# Editing a nanobody against a Campylobacterales acyltransferase

Target, an acyltransferase from Campylobacterales (possibly one domain of it): GYIIVKKRTYINNNFALTALRHKITIGENCFIGVNFQALNADFHGIRIKERSNYDAIKSTDIDIGDDCFIGNNVIILKGVKLGRGCVVAAGSVVTQSFEADSLIAGNPARLVRRIEQ

Starting nanobody binder, numbered sequentially along the chain: QVQLVESGGGLVQAGGSLRLSCAASRRIFRYMDYAWFRQAPGKEREFVAKIDFVSESITYGDSVKGRFTISRDNAEYLVYLQMDSLKPEDTAVYYCAADFAGSGGIGPSSFDYWGQGTQVTVSS

The predicted pose of the binder on its target:
């Protein structure tokens, strides 16, 4: 897989970007805290008989838009697309996509409110 | 990368008012939680006020409740501390501190980013 981090994006210490077969893309001008994780795959099958079968591992692009602000200890899972200007509170686990200018928080992360830019 | 600059300190008579400002180096840092701390000579750094970005909650230290007000200007990435009814015991260096939104905590160790401080002196 490919990992693309666009210009002027800052990612703090102890991050892990793990791309299987598909891409992880992080846009321009993002600011990302410590211990960030982005995993575009589950790294085992969900069904018991598939758990040792690497070909059954599901993988989907992660796409983080420009100008996102991501707090410490955030985890982004496969298939998540965050629009431009999203804010992800510290400790969030993001399992679904959110439109531009969304403040999201929690595990699983939910929309808290929209951000006026 | 994150830089915080306090301003607005000075000398004021007891009963007077001052407004402190904290400016972050980039507009993107407006999404952080912000706090004010103060430290008098020979004393530990004391929590004054915190404003959370996610919950929008405001917390005050017991010694300043009802006299101090923390606020932020969303458009200009400024955080203010309005200090009214000032007392000589409010004399201290005041520090702006910041941490990523949703991190929690009001102790000094809960904040990764600090300004250099601004002196407030309240005369009798």
């Amino acid at each position: 897989g490919y990992i693309i981090v666009k210009k002027r994006t800052y990612i703090n210490n102890n991050f892990a970007l793990t791309a299987l077969r598909h891409k992880i893309t992080i846009g321009e001008n993002c600011f990302i805290g410590v211990n960030f994780q982005a995993l575009n795959a589950d790294f085992h099958g969900i069904r018991i008989k598939e758990r040792s079968n690497y070909d059954a591992i599901k993988s989907t692009d992660i796409d983080i838009g420009d100008d996102c602000f991501i707090g410490n200890n955030v985890i982004i899972l496969k298939g998540v697309k965050l629009g431009r200007g999203c804010v992800v509170a510290a400790g969030s686990v993001v399992t679904q996509s959110f439109e531009a200018d969304s403040l999201i928080a929690g595990n699983p992360a939910r929309l808290v409110r929209r951000i006026e830019q | 990368q994150v830089q915080l600059v306090e301003s607005g300190g000075g000398l004021v008579q007891a009963g007077g008012s001052l407004r402190l400002s904290c400016a972050a180096s980039r507009r993107i840092f407006r999404y952080m939680d912000y706090a004010w701390f103060r430290q008098a000579p020979g004393k530990e750094r004391e929590f004054v006020a915190k404003i959370d970005f996610v919950s929008e909650s405001i917390t005050y230290g017991d010694s300043v409740k009802g006299r101090f007000t923390i606020s932020r200007d969303n458009a200009e990435y400024l955080v203010y501390l309005q200090m009214d009814s000032l007392k000589p015991e409010d004399t201290a260096v005041y520090y702006c501190a910041a941490d990523f939104a949703g991190s929690g905590g009001i102790g000094p160790s809960s904040f990764d980013y600090w300004g250099q401080g601004t002196q407030v002196t309240v005369s009798s």

Every structure and outcome here is a computed prediction, not an experimental measurement.

Mutant 1. Does changing the binder's CDR3 phenylalanine 100 to threonine improve on the starting design? Prediction: yes, an improvement. Thr100 gives up the ring's contacts with target Phe31 and Gly33, keeps those with Phe69, Gly71 and Asn72, and hydrogen-bonds to the Asn72 backbone. Binder Tyr113 also gains a hydrogen bond to target Asn12. A small hydroxyl-bearing side chain seems to suit this partly polar spot. This mutant becomes the current lead.

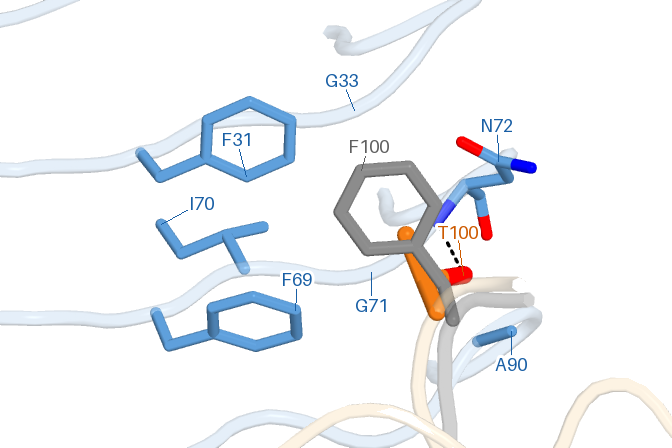
Phenylalanine 100 to threonine near target Phe69, Gly71 and Asn72, with the old side chain gray, the new one orange and target residues blue. Each close-up shows one of several predicted models, with close polar atoms joined by dashes; the discussion ignores those that don't recur across predictions.

Mutant 2. Which way does affinity move with glycine 102 to lysine in CDR3? Prediction: sharply downward. Gly102 only grazes target Ala90, whereas Lys102 rests against it. The loop may need glycine's flexibility, or a long, charged side chain may be unwelcome beside this small nonpolar residue.

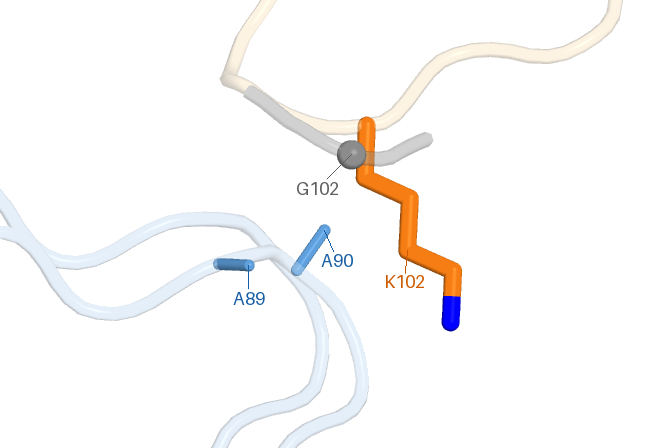
Glycine 102 to lysine beside target Ala89 and Ala90.

Mutant 3. How is the favourability of binding affected by phenylalanine 53 to aspartate in CDR2 together with alanine 101 to tyrosine in CDR3? Prediction: it falls steeply. In the current lead, Phe53 lies against target Leu103, and Ala101 shares a backbone hydrogen bond with target Ala90. The mutant cannot be placed reliably on the target. Charge beside a leucine or bulk at 101 could be responsible, but the effects cannot be separated.

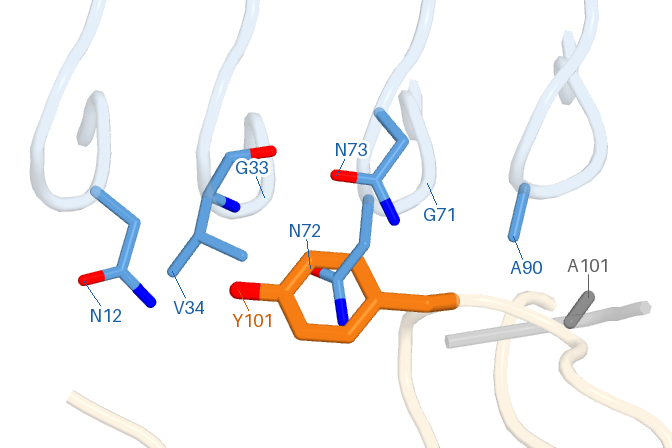
Alanine 101 to tyrosine, laid onto the earlier design's pose, near target Gly71, Asn72 and Ala90.

Mutant 4. If we change CDR3 alanine 101 to proline, does binding go down? Prediction: no, it goes up. Pro101 preserves the backbone hydrogen bond with target Ala90 and adds contact with target Phe69. Its ring probably supplies nonpolar surface while stiffening the loop in a useful shape. The current lead now carries Thr100 and Pro101.

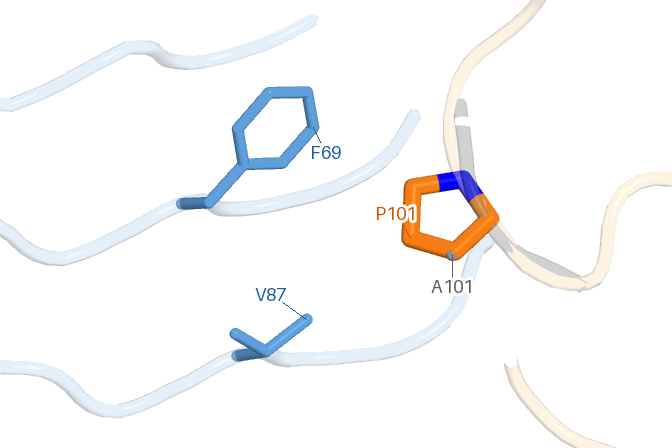
Alanine 101 to proline near target Phe69 and Val87.

Mutant 5. Does the mutant with CDR2 phenylalanine 53 to tyrosine retain less affinity than the current lead? Prediction: no, it retains about the same. Either ring leans on target Leu103, and the backbone hydrogen bond to target Arg113 persists. The added hydroxyl finds no partner, and Phe53 stays.

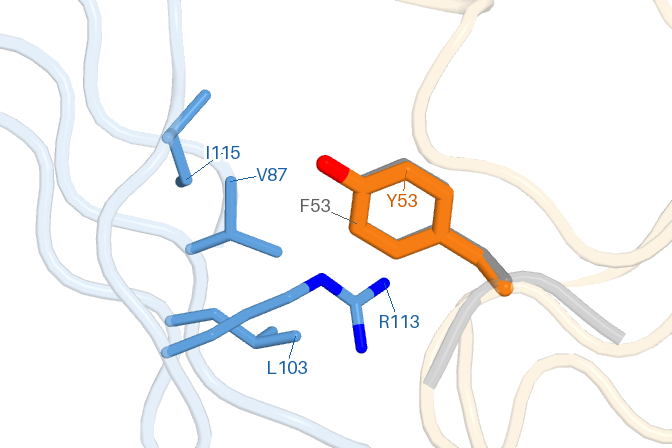
Phenylalanine 53 to tyrosine near target Leu103 and Arg113.

Mutant 6. Is isoleucine 28 to valine plus tyrosine 31 to aspartate, both in CDR1, an improvement for binding? Prediction: no, a long step backward. Val28 loses target Cys30 and Phe31, while Asp31 loses target Val87, Ile115 and the hydrogen bond to Gln117. Each keeps only target Phe69. Stripping nonpolar cover from this surface probably hurts, though neither edit is tested alone.

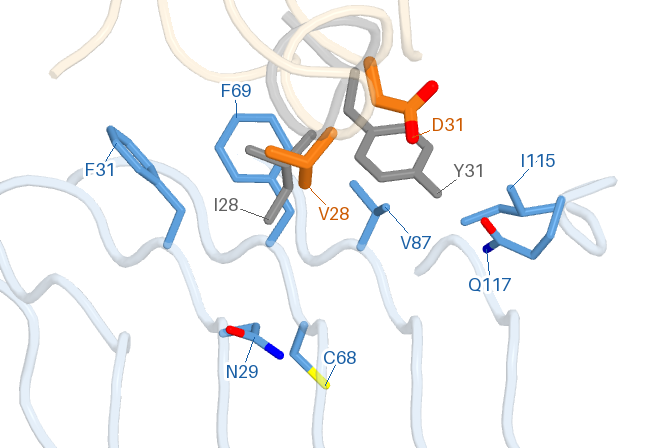
Isoleucine 28 to valine and tyrosine 31 to aspartate near target Phe31, Phe69, Val87 and Ile115.

Mutant 7. In which direction does affinity move with serine 110 to aspartate in CDR3? Prediction: nowhere; it stays about level. Neither residue makes lasting contact with the target, so the new charge apparently has nothing to attract or disturb. Ser110 remains.

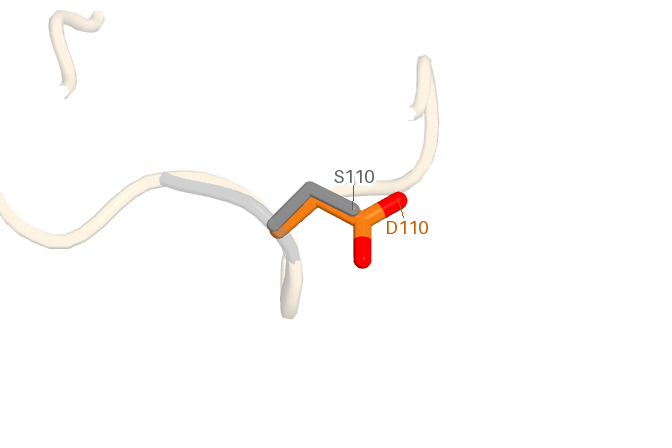
Serine 110 to aspartate, with no target residue close enough to draw.

Mutant 8. What does CDR3 threonine 100 to tyrosine do to the favourability of binding? Prediction: it goes far down. Tyr100 reaches target Phe31 and Gly33 and hydrogen-bonds to Asn12, but sacrifices threonine's bond to the Asn72 backbone. Binder Asp112 also loses its bond to target Asn72. As with the original phenylalanine, a ring's wider coverage seems worth less than threonine's polar fit.

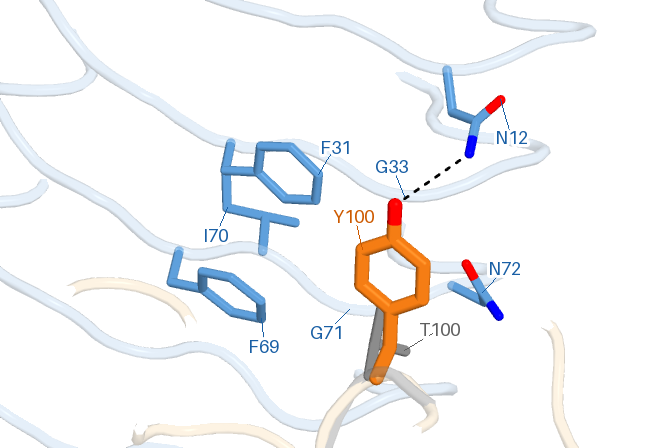
Threonine 100 to tyrosine near target Asn12, Phe31, Phe69 and Asn72.

Mutant 9. If we introduce tyrosine 31 to arginine in CDR1, does binding go down? Prediction: yes, it drops heavily. Arg31 still meets target Phe69 and Val87 and hydrogen-bonds to the Gly85 backbone. However, it leaves target Ile115, and both it and binder Arg30 now lack hydrogen bonds to target Gln117. A flexible, charged chain appears a poor substitute for a ring on this hydrophobic patch.

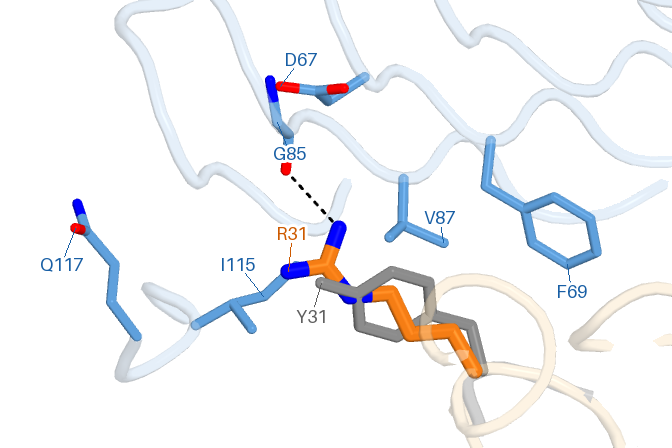
Tyrosine 31 to arginine near target Phe69, Gly85, Val87 and Gln117.

Mutant 10. Does CDR3 proline 101 to valine leave less affinity than the current lead has? Prediction: yes, much less. Val101 touches target Ala89 but loses Phe69 and the backbone bond with Ala90, and binder Asp112 lets go of target Asn72. Valine is also small and nonpolar, so proline's advantage likely lies in the shape it gives the loop.

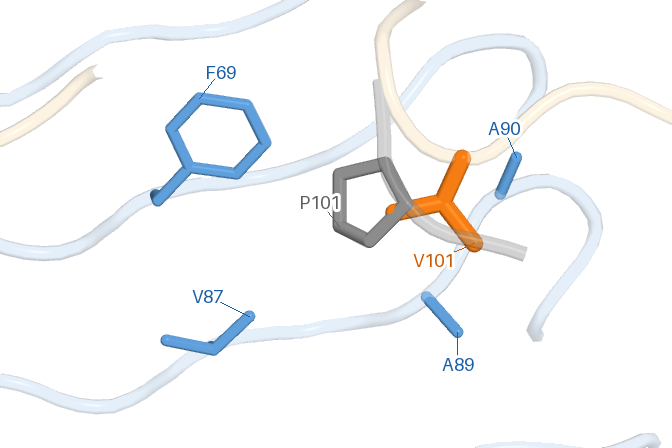
Proline 101 to valine near target Phe69, Ala89 and Ala90.

Mutant 11. Does aspartate 99 to asparagine with aspartate 112 to glutamate, both in CDR3, improve binding? Prediction: yes, it does. Both positions keep their hydrogen bonds to target Asn72, and the longer Glu112 also reaches target Asn12. That reach may help, as may removing a negative charge at 99, but the credit belongs to the pair. Both edits join the current lead.

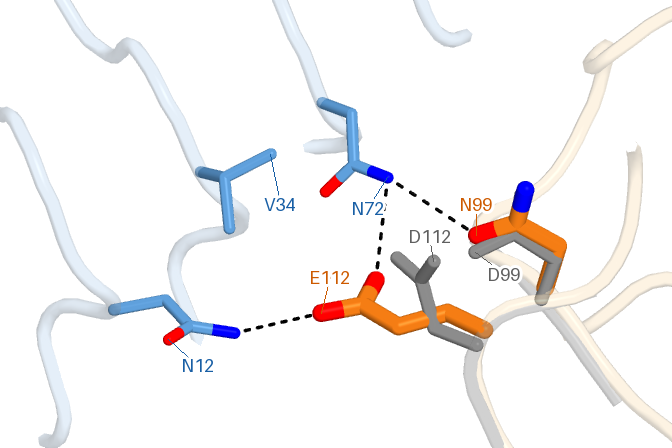
Aspartate 99 to asparagine and aspartate 112 to glutamate near target Asn12 and Asn72.

Mutant 12. Where does affinity go with proline 101 to aspartate in CDR3? Prediction: downward. Asp101 touches target Ala90 but forfeits the backbone bond with it and the contact with Phe69. Binder Asn99 and Thr100 lose their bonds to target Asn72, and Glu112 its bond to target Asn12. This again suggests that proline holds its neighbours in position.

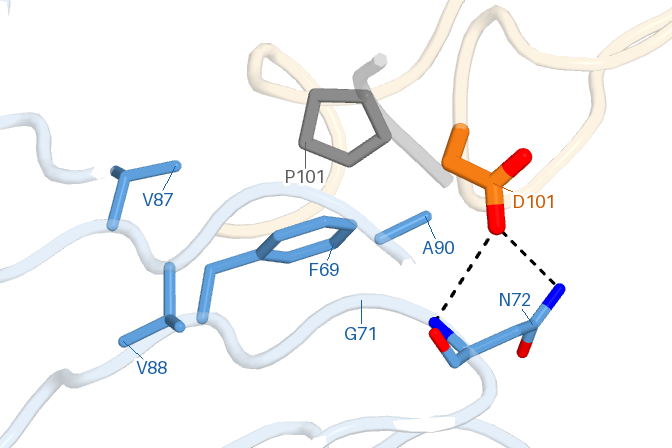
Proline 101 to aspartate near target Phe69, Asn72 and Ala90.

Mutant 13. How does the favourability of binding respond to isoleucine 28 to leucine in CDR1? Prediction: it is essentially unaffected. In the current lead, Ile28 touches only target Phe69, and Leu28 adds target Phe31. These equally sized hydrocarbon side chains seem interchangeable here, and Ile28 is kept.

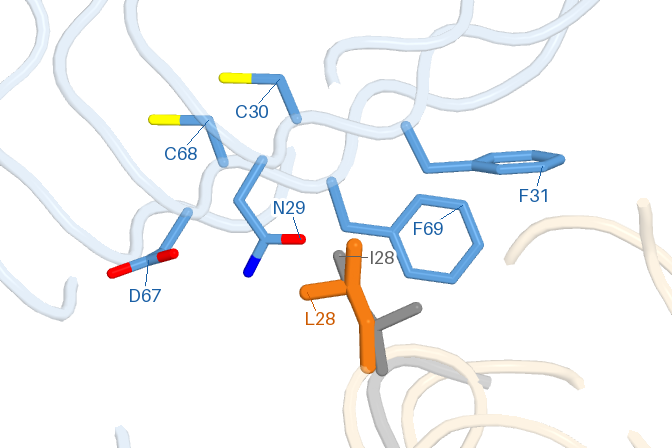
Isoleucine 28 to leucine near target Phe31 and Phe69.

Mutant 14. If we change CDR1 phenylalanine 29 to leucine, does binding fall? Prediction: no, it holds roughly steady. Leu29 keeps target Phe31 but loses Phe69, while binder Ile28 picks up target Cys30 and Phe31, perhaps compensating. An aromatic ring seems optional here, though the current lead retains Phe29.

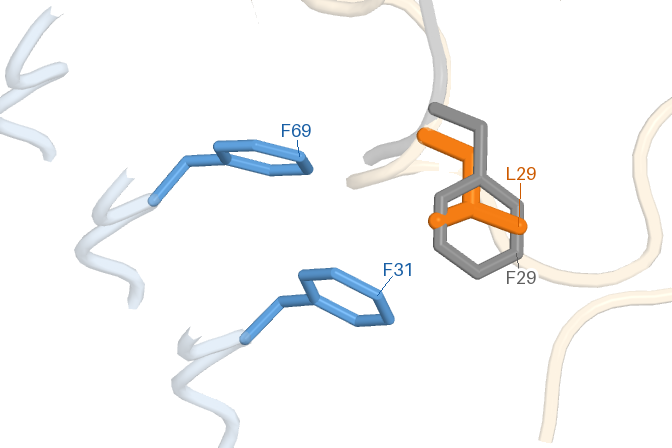
Phenylalanine 29 to leucine near target Phe31 and Phe69.

Mutant 15. Does the mutant with CDR1 methionine 32 to isoleucine retain less affinity? Prediction: yes, far less. Both residues touch target Phe69, and binder Ile28 even gains target Phe31, so the contacts do not explain the loss. Possibly a branched side chain fits poorly where flexible methionine sits.

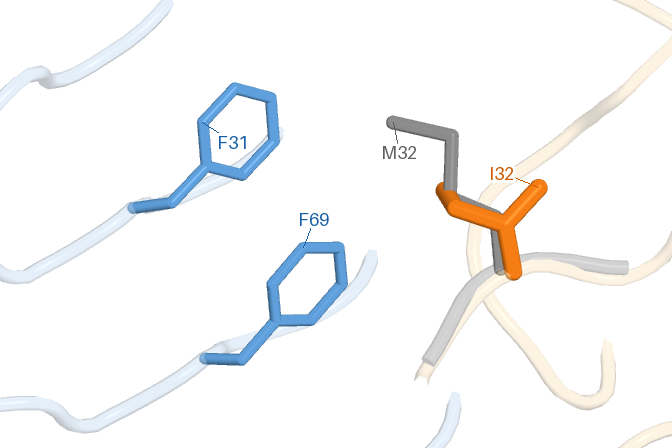
Methionine 32 to isoleucine near target Phe31 and Phe69.

Mutant 16. Is tyrosine 31 to tryptophan in CDR1 an improvement for binding? Prediction: no, it is on par. Trp31 covers target Phe69, Val87 and Ile115 as tyrosine does, and rests against Gln117 instead of hydrogen-bonding to it. Together with the arginine result, this suggests that aromatic coverage matters more than that particular bond. Tyr31 stays.

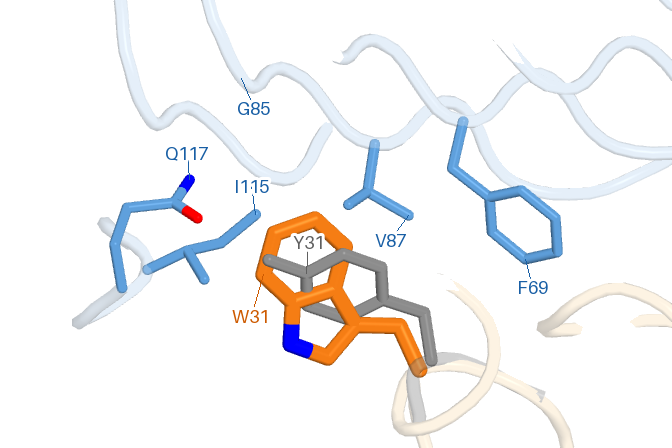
Tyrosine 31 to tryptophan near target Phe69, Val87, Ile115 and Gln117.

Mutant 17. Which way does valine 54 to phenylalanine in CDR2 move affinity? Prediction: steeply downward. Val54 contributes a backbone hydrogen bond to target Arg113. Phe54 keeps it and presses against target Val87 to Ala89, Leu103 to Ala105, and Val112, while binder Glu56 loses its packing against target Arg113. The new contacts may reflect crowding more than a good fit.

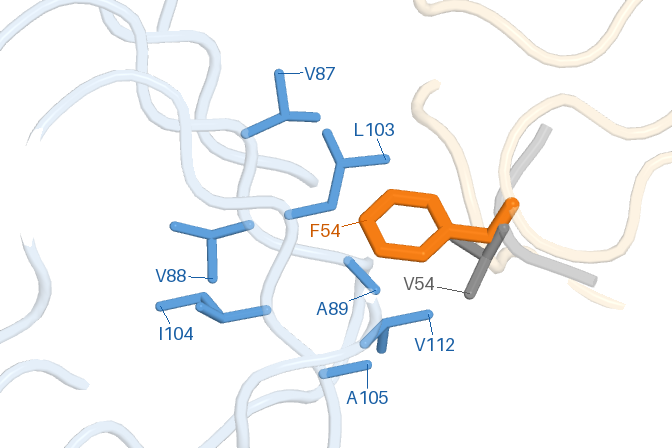
Valine 54 to phenylalanine near target Val87, Ala89, Leu103, Ala105 and Val112.

Mutant 18. How is the favourability of binding affected by methionine 32 to tryptophan in CDR1 with valine 54 to tyrosine in CDR2? Prediction: it goes far down. No dependable arrangement of the complex emerges, so the fate of the contacts with target Phe69 and Arg113 is unknown. Both positions have already resisted other edits, and either large ring could be too bulky.

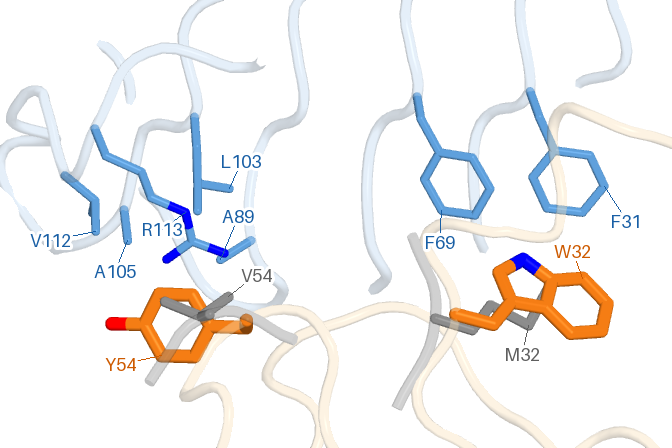
Methionine 32 to tryptophan and valine 54 to tyrosine near target Phe31, Phe69, Leu103 and Arg113.

The best design overall is mutant 11, which differs from the start at Asn99, Thr100, Pro101 and Glu112, all in CDR3. It is predicted to bind far better than the starting nanobody, with a confidently modelled interface.

Final sequence: QVQLVESGGGLVQAGGSLRLSCAASRRIFRYMDYAWFRQAPGKEREFVAKIDFVSESITYGDSVKGRFTISRDNAEYLVYLQMDSLKPEDTAVYYCAANTPGSGGIGPSSFEYWGQGTQVTVSS

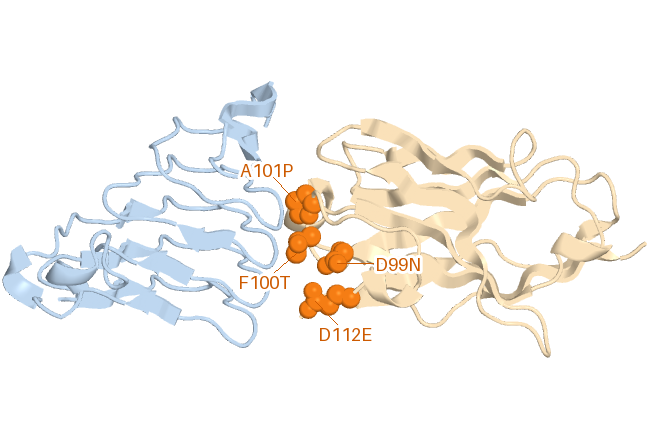
The whole final complex, with the target pale blue, the binder pale orange and side chains that differ from the start as orange spheres.

The predictions favor a binder that covers the target's hydrophobic surface at Phe31, Phe69, Val87 and Ile115 with CDR1. That means tyrosine or tryptophan at binder position 31, methionine at 32, isoleucine or leucine at 28, and phenylalanine or leucine at 29. In CDR2, they favor an aromatic ring at 53 against target Leu103 and a compact valine at 54, alongside the salt bridge from binder Glu56 to target Arg113.

In CDR3, they favor hydrogen bonding to target Asn12 and Asn72, through a small polar threonine at 100 and the pairing of Asn99 with Glu112. Proline suits 101, where it touches target Phe69 and keeps the backbone bond to Ala90, and glycine suits 102.

The predictions argue against rings at binder positions 54 and 100, charged side chains at 31, 101 and 102, valine at 101 and isoleucine at 32. Extra contact alone is a poor guide on this target, since several mutants touch more of it yet are predicted to bind much more weakly.